Interviewer: What are the two sequences?

Designer: The target is CsgE, a curli production assembly/transport component from Prolixibacteraceae, possibly one domain of it.
Target sequence: MEIEIDGLLVDDTKTKTGKDFYDLFYGSWEAPKDAKNFTITISEKPFRLSSTLIVVSINDTPVYQSVLQPRQDIVEGLSQDAISTTQSYLANYEEIMKQLNGDDMAGSGIF
The binder is a nanobody, numbered sequentially along the chain shown.
Starting binder sequence: QVQLQESGGGLVQPGGSLRLSCAASGTSSRIYFMGWYRQAPGKERELVASIDLVDKTKYAESVEGRFTISRDNVKNTLYLQMNSLKPEDTAMYYCRDLLTGSWGQGTQVTVSS

A model of the two together, with the target as the first chain:
Amino acid sequence: MEIEIDGLLVDDTKTKTGKDFYDLFYGSWEAPKDAKNFTITISEKPFRLSSTLIVVSINDTPVYQSVLQPRQDIVEGLSQDAISTTQSYLANYEEIMKQLNGDDMAGSGIF
Amino acid sequence: QVQLQESGGGLVQPGGSLRLSCAASGTSSRIYFMGWYRQAPGKERELVASIDLVDKTKYAESVEGRFTISRDNVKNTLYLQMNSLKPEDTAMYYCRDLLTGSWGQGTQVTVSS
Repeated sequence: MEIEIDGLLVDDTKTKTGKDFYDLFYGSWEAPKDAKNFTITISEKPFRLSSTLIVVSINDTPVYQSVLQPRQDIVEGLSQDAISTTQSYLANYEEIMKQLNGDDMAGSGIF
Repeated sequence: QVQLQESGGGLVQPGGSLRLSCAASGTSSRIYFMGWYRQAPGKERELVASIDLVDKTKYAESVEGRFTISRDNVKNTLYLQMNSLKPEDTAMYYCRDLLTGSWGQGTQVTVSS
């Protein structure tokens, strides 16, 4: 039996709105039962002149991104979308890795 | 739920080109993790090309250098540019959303001399 060590959620946000996104994500996030040894990082990237992308990555692979706006209803919607997308990615991780990286069966390759 | 519709197939001579399109729609119409597949009669469906969120691509050896997968996030459309087509490329072509496992209905490509 392996103890889950890296169900880690990392806050790498820089703005108030990004922190609000992180807090909403954190408050509702539940790791899939069989997912182990992964790190979720929530970060921000500049986008165009005055906009920011919120980015959610699993083990340095971006799995969700969207334009971040300083409206609470938008941030709530984006957080829910990100949670759903991230859960789907982890739930289908082995199949996604197989198709994106060929027939390498390192779907458990977090080890 | 994502719904996928392929188009752009047809009959083409060897050495010719076609561009396939896959229009995505529905509640979850993001095309972050996508693949093009093909199935020739009597054969299993096989991956032709895939693309991830940051435009990292992978190709089957049989099509590398001739086919190019791309994405237009404004039109929510996936493309497969197929150049230097060979009779062996004859198949039904499908797009697939890897995040949900959803398939399109397919578009026929026939390469015939």

Interviewer: Where does the binder sit, and how firm is that picture?

Designer: It faces two neighboring surfaces of the target: a strand running through P62, V63, Y64 and Q65, and a helical face with T85, S88, Y89, N92, E95, Q99 and L100. CDR1 reaches both, CDR2 lies mostly along the strand and near L100, and CDR3 covers the helices. The structures and outcomes alike are computed, not measured: every effect on binding comes from how a structure prediction model rates the interface. The starting design serves as the current lead, and a candidate replaces it only if it is predicted to do better.

Interviewer: The first candidate is S50G + D52Q + L99A. Is its predicted binding higher or lower than the current lead's?

Designer: In CDR2, the binder's S50 hydrogen-bonds through its side chain to the backbone of target Q99 and touches L100, which D52 also contacts. In CDR3, L99 packs against T85, S88 and Y89, while its backbone hydrogen-bonds to N92. Predicted binding is neither higher nor lower; it is essentially the same. G50 only grazes L100, Q52 keeps L100 and adds a hydrogen bond to N101, and A99 keeps just the backbone bond to N92. F33 also gains I96, while K58 loses N101. The new polar contact may offset some of the losses, but the three replacements aren't separated. The lead stays as it is.

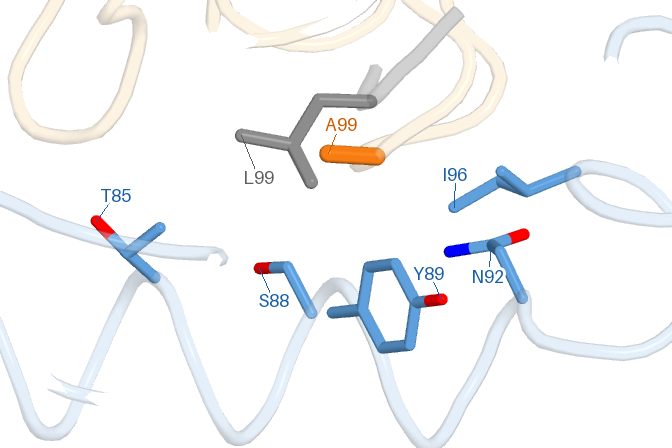
L99A beside target residues T85, S88, Y89, N92 and I96, with the old side chain gray, the new one orange and the target's residues blue. Throughout, dashed lines are the polar contacts of just the one model drawn; some don't hold up in repeat predictions, and the text doesn't count them.

Interviewer: Next is Y32Q + L53A. Is the target predicted to be bound less tightly?

Designer: Y32, in CDR1, packs on target Y64 and hydrogen-bonds to the backbone of Q65. L53, in CDR2, covers P62, V63, Y64 and Q65. The prediction is yes, far less tightly. The model doesn't place this candidate with confidence, so there are no new contacts to read. Both replacements shorten side chains that lie on the strand, but nothing here shows which one matters, or whether either would matter in a different background. Neither is kept.

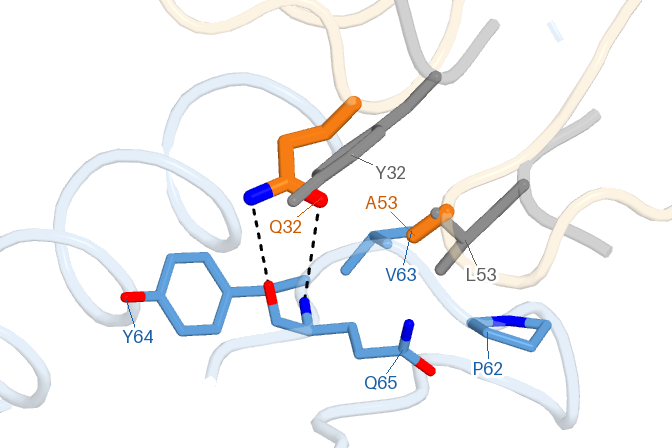
L53A and Y32Q beside target residues P62, V63, Y64 and Q65.

Interviewer: Y32H + F33N stays in CDR1. Does it weaken or strengthen the predicted association?

Designer: Y32 has the contacts just described, and its neighbor F33 packs against V63, Y89 and L100 of the target. The pair is predicted to weaken the association greatly. Again, no trustworthy placement comes out, so the new contacts are unknown. One likely contributor is N33, a polar side chain where the surroundings are largely greasy. The histidine changed with it, though, so the blame can't be assigned. The starting design remains the lead.

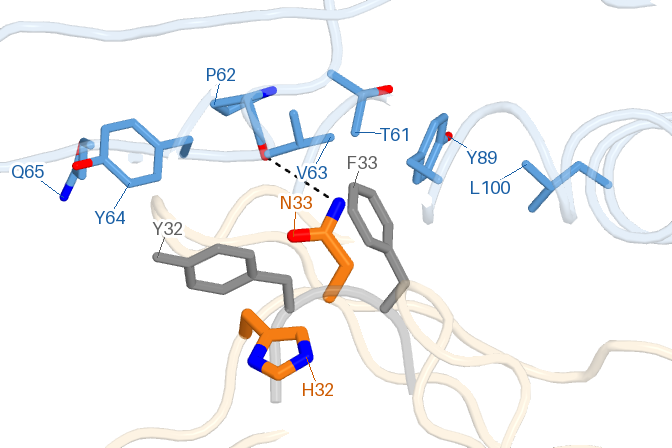
F33N and Y32H beside target residues T61, P62, V63, Y64, Q65, Y89 and L100.

Interviewer: Now F33L + L99I + G101L: is it predicted to be a better binder, a worse binder or equivalent?

Designer: F33 and L99 have the contacts already given, with F33 on V63, Y89 and L100 and L99 on the helices. G101, in CDR3, has no steady contact with the target. This is predicted to be a better binder. The whole pose shifts. L33 now only brushes Y89 and I96, I99 keeps everything L99 had, and L101 packs on N92 and E95. K58 gains a hydrogen bond to the backbone of L100, while S50 loses its bond to Q99, D52 loses L100 and K58 loses N101. A plausible reason is that leucine supplies a side chain at 101 where glycine has none, but the three arrive together. All three carry forward in the new lead.

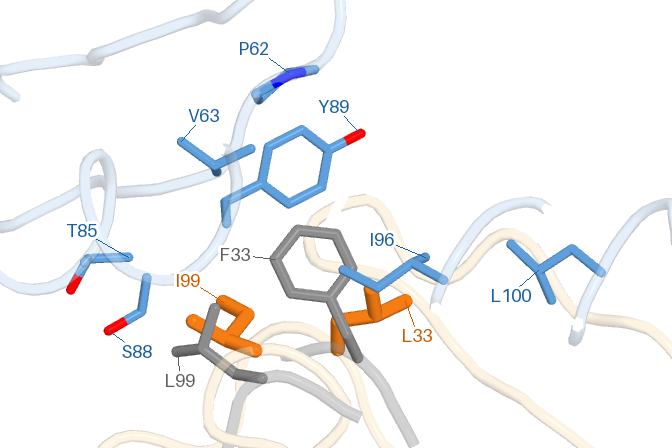
L99I and F33L beside target residues P62, V63, T85, S88, Y89, I96 and L100.

Interviewer: On that lead, take Y32L + I99L. Is predicted binding higher or lower?

Designer: In the shifted pose, Y32 touches V63, Y64 and T85 and still hydrogen-bonds to the backbone of Q65. I99 packs on T85, S88 and Y89, with its backbone bonded to N92. Predicted binding is far lower, and the candidate has no reliable pose to inspect. Leucine's side chain can't hydrogen-bond, so the lost link to Q65 may be part of the problem. I99L could contribute too. Both are dropped.

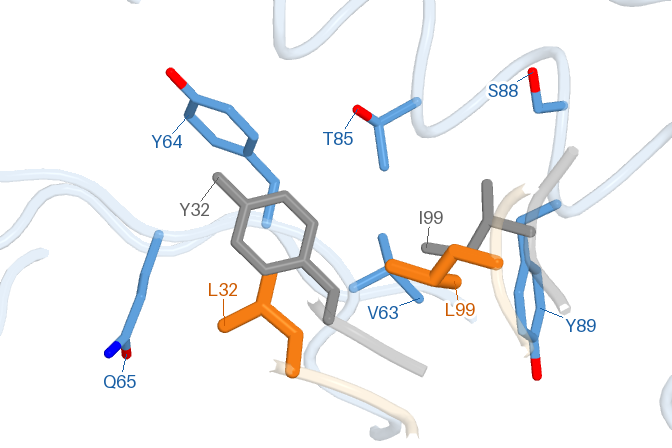
I99L and Y32L beside target residues V63, Y64, Q65, T85, S88 and Y89.

Interviewer: What about Y32A + L53Y? Is the target predicted to be held less tightly?

Designer: Y32 has the contacts just listed, and L53 still lies over P62, V63, Y64 and Q65. Yes, the prediction is plainly less tight binding. A32 has no steady contact, and Y53 reaches only T61 and P62. I99 also loses S88. Alanine is probably too small to replace what tyrosine covers, while the larger ring at 53 covers less of the strand than leucine did. The pair can't be untangled, and the lead is unchanged.

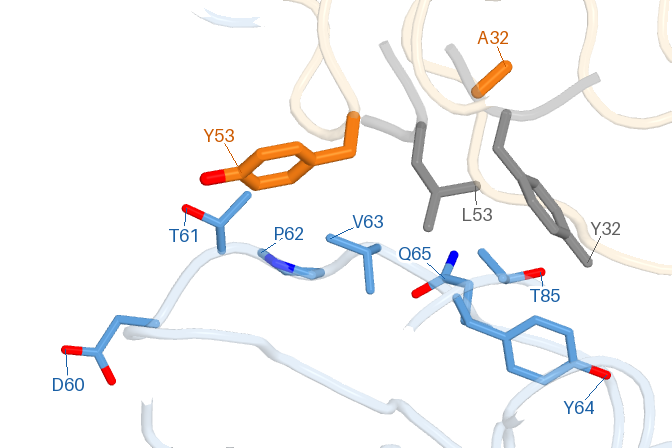
L53Y and Y32A beside target residues D60, T61, P62, V63, Y64, Q65 and T85.

Interviewer: S28G + L53Y + L98K spans all three loops. Does it weaken or strengthen the predicted association?

Designer: S28, in CDR1, comes only lightly near target D81. L53 holds its four strand residues, and L98, in CDR3, grazes I96. The combination is predicted to weaken the association greatly, with no confident placement. L98K puts a positive charge where a greasy side chain sat near I96, which may hurt, but the contacts can't settle it among three replacements. None is kept.

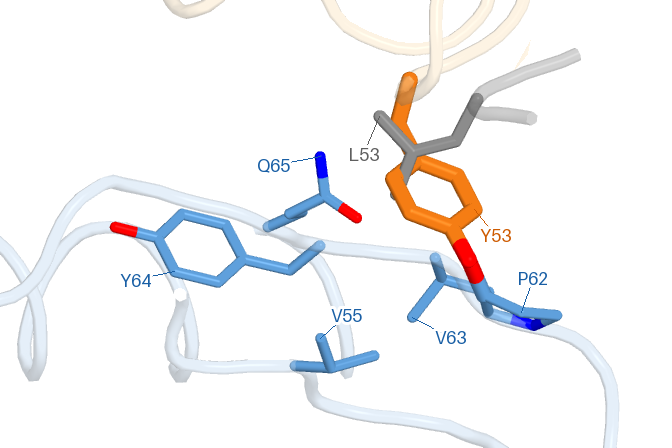
L53Y beside target residues V55, P62, V63, Y64 and Q65.

Interviewer: S28D comes alone. Is it predicted to be better, worse or equivalent?

Designer: S28 makes only that faint contact with D81. The model rates the candidate equivalent. D28 puts a negative charge close to the target's own negative D81, which would normally be unfavorable, yet no clear penalty appears, and the contacts don't say why. The lead keeps S28.

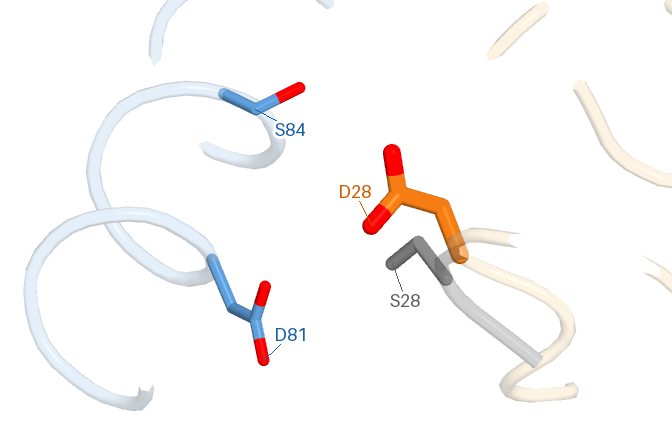
S28D beside target residues D81 and S84.

Interviewer: Consider S29A + L53A. Is predicted binding higher or lower?

Designer: S29, in CDR1, has no steady contact with the target, and L53 packs on P62, V63, Y64 and Q65. Predicted binding is higher. A29 still touches nothing steadily. A53 keeps P62, V63 and Y64, and its backbone now hydrogen-bonds with the backbone of P62 and to Q65. Nearby, D52 gains P62, V54 gains V55 and I99 gains V63, though Y32 loses its bond to the backbone of Q65. The smaller side chain may make room for those backbone bonds. That is an inference, and S29A comes along with it. Both carry forward.

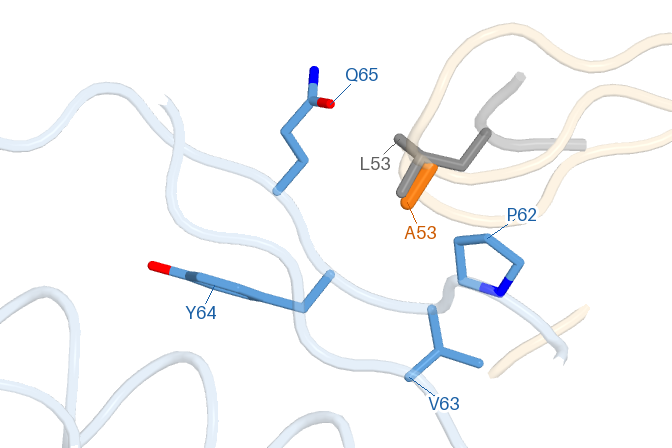
L53A beside target residues P62, V63, Y64 and Q65.

Interviewer: Then A53F + I99L + L101G. Does the model predict looser or tighter binding?

Designer: A53 has the strand contacts and backbone bonds just described. I99 packs on V63, T85, S88 and Y89 and bonds to N92 through its backbone, and L101 packs on N92 and E95. The prediction is far looser binding. F53 touches P62, V63 and Y89 but loses both backbone bonds. L99 loses V63, and G101 has no steady contact. Elsewhere, Y32 loses V63, D52 loses P62, and L33 trades Y89 for I96. Bulk at 53 may cost those backbone bonds, but the other two replacements are confounded with it. The lead is unchanged.

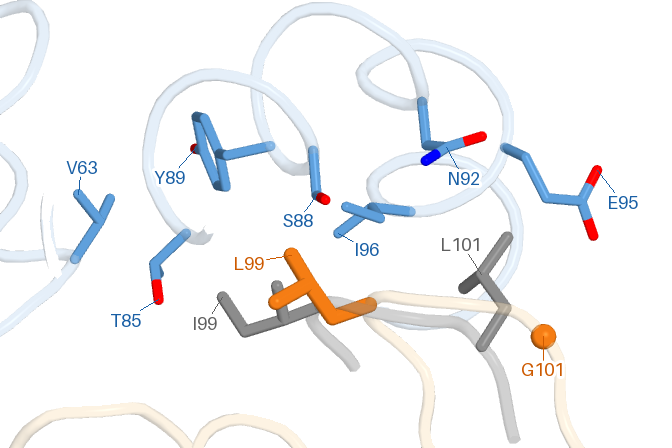
I99L and L101G beside target residues V63, T85, S88, Y89, N92, E95 and I96.

Interviewer: A29S + I99L + L101G shares two of those. Does it weaken or strengthen the predicted association?

Designer: A29 has no steady contact, while I99 and L101 hold the helix contacts just named. The prediction is a large weakening, without a dependable pose. Removing the side chain at 101 gives up its contact with N92 and E95, a likely contributor. I99L and L101G now appear together in two poor candidates, which raises suspicion about the pair without separating them. All three are set aside.

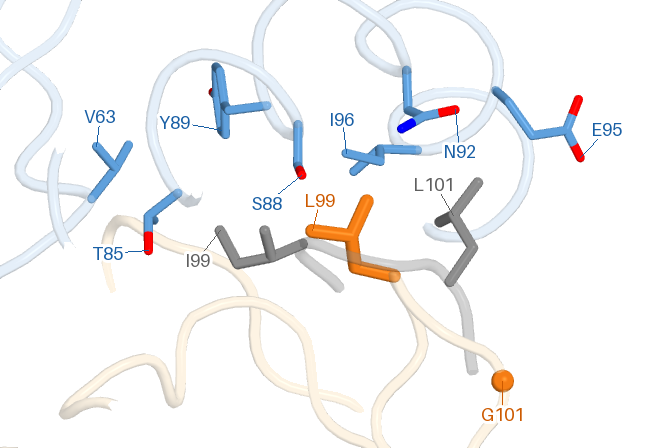
I99L and L101G beside target residues V63, T85, S88, Y89, N92, E95 and I96.

Interviewer: Y32Q returns, this time alone. Is it predicted to be better, worse or equivalent?

Designer: In the current lead, Y32 packs on V63, Y64 and T85 but has no hydrogen bond to Q65. The candidate is predicted to be a better binder. Q32 keeps Y64 and hydrogen-bonds to the backbone of Q65. The costs are R30's salt bridge with D81, A53's backbone bond to Q65 and I99's contact with V63. Glutamine's polar side chain restoring a bond to Q65 is a reasonable explanation. Here the replacement stands alone, so it gets the credit in this background. Paired with L53A on the starting design, it was part of a far worse candidate, so context matters. Q32 carries forward.

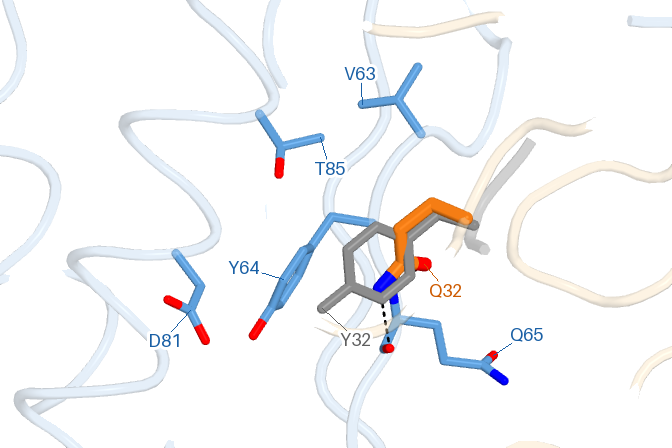
Y32Q beside target residues V63, Y64, Q65, D81 and T85.

Interviewer: L33R + L101Y: is predicted binding higher or lower?

Designer: L33 now packs on Y89 and L100, and L101 on N92 and E95. Predicted binding is far lower. The pose shifts: R33 contacts T61 and V63, while Y101 touches N92, I96 and F111. I99 regains V63, but Y37 loses its packing and hydrogen bond with Q99, and D52 loses P62. A charged arginine probably suits the greasy surroundings of 33 poorly, though L101Y may share the blame. The lead stands.

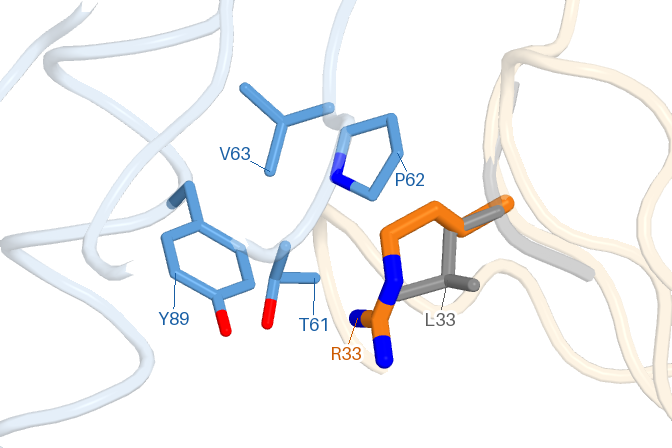
L33R beside target residues T61, P62, V63 and Y89, with the old binder laid onto the new pose.

Interviewer: And L33I alone? Is the target predicted to be held less tightly?

Designer: L33 packs on Y89 and L100. No, the prediction is equally tight binding. I33 touches V63 and Y89 rather than L100, and A29 gains D81. D52 loses P62, A53 its backbone bond with P62, and V54 its contact with V55. Isoleucine is as greasy as leucine and similar in size, which probably explains the tolerance. L33 stays.

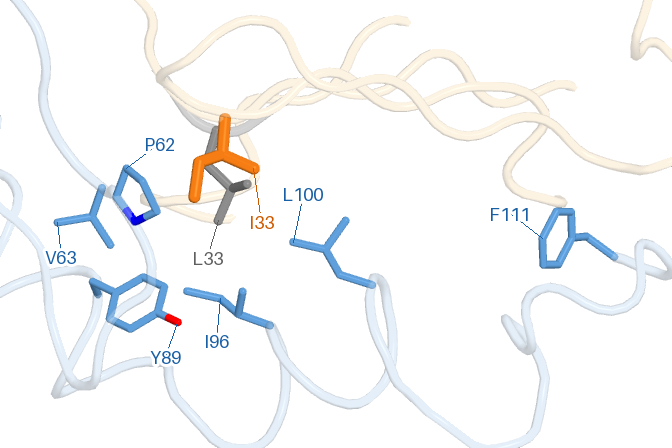
L33I beside target residues P62, V63, Y89, I96, L100 and F111.

Interviewer: R96H moves to CDR3. Does it weaken or strengthen the predicted association?

Designer: R96 salt-bridged E95 in the starting design, but in the current lead it only brushes Q99. The replacement is predicted to do neither. H96 packs on Q99 and hydrogen-bonds to it. Y37 loses its packing there and its bond now goes to the backbone of Q99, while I99 loses S88. The gains and losses may roughly cancel. R96 remains.

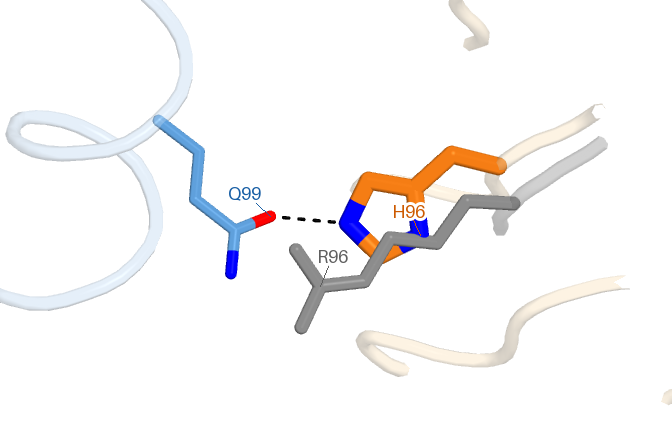
R96H beside target residue Q99.

Interviewer: Take Y59S, in CDR2. Is it predicted to be better, worse or equivalent?

Designer: Y59 has no steady contact with the target. The candidate is predicted to be equivalent. S59 forms a backbone-to-backbone hydrogen bond with A106, with no clear benefit. The tyrosine had no contact to lose, which fits the small effect. Y59 stays.

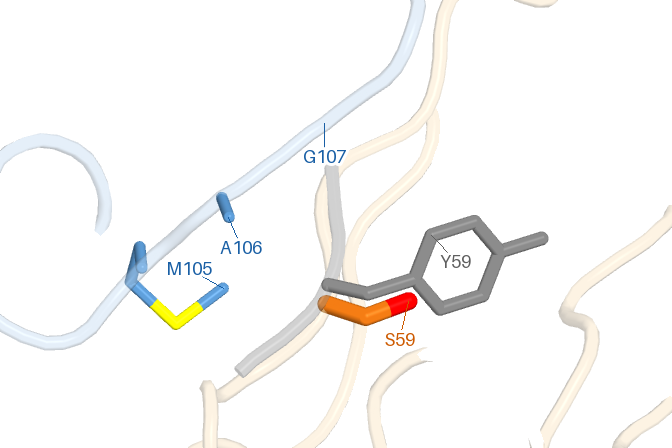
Y59S beside target residues M105, A106 and G107.

Interviewer: Which design finishes as the overall best?

Designer: The one carrying S29A + Y32Q + F33L + L53A + L99I + G101L, predicted to bind far better than the start.
Final binder sequence: QVQLQESGGGLVQPGGSLRLSCAASGTSARIQLMGWYRQAPGKERELVASIDAVDKTKYAESVEGRFTISRDNVKNTLYLQMNSLKPEDTAMYYCRDLITLSWGQGTQVTVSS

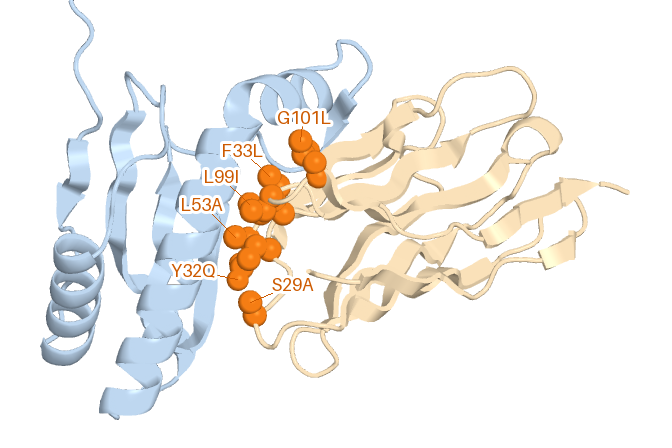
The whole final complex, with the target pale blue, the binder pale orange and the side chains that differ from the start shown as orange spheres.

Interviewer: So what does this target want from a binder?

Designer: Along the strand, the predictions favor a polar side chain at 32 that packs on Y64 and hydrogen-bonds to the backbone of Q65. Glutamine does this, and its predicted benefit is isolated in the later background. Histidine, leucine and alanine at 32 all appear in worse candidates, but always with partners.

At 53 they favor small alanine, with the backbone bonded to P62. Its gain came alongside S29A, and it failed with Y32Q on the starting design. Tyrosine and phenylalanine there appear only in losing combinations, so bulk is best avoided, with that doubt attached.

Against Y89 and L100, position 33 wants a greasy side chain: leucine and isoleucine are predicted equal, while asparagine and arginine sit in far worse combinations.

On the helices, isoleucine at 99 and leucine at 101 are the favored pair, covering T85, S88, Y89, N92 and E95. Going back to leucine at 99 always accompanies a large predicted loss, but never alone, and alanine there was tolerated within a group on the starting design. Replacing leucine at 101 with glycine or tyrosine likewise occurs only in poor combinations.

Positions 28, 59 and 96 look forgiving to the single replacements tried. The broader lesson is to judge a replacement in its background: Q32 and A53 were part of a predicted failure on the starting design, yet both belong to the final one.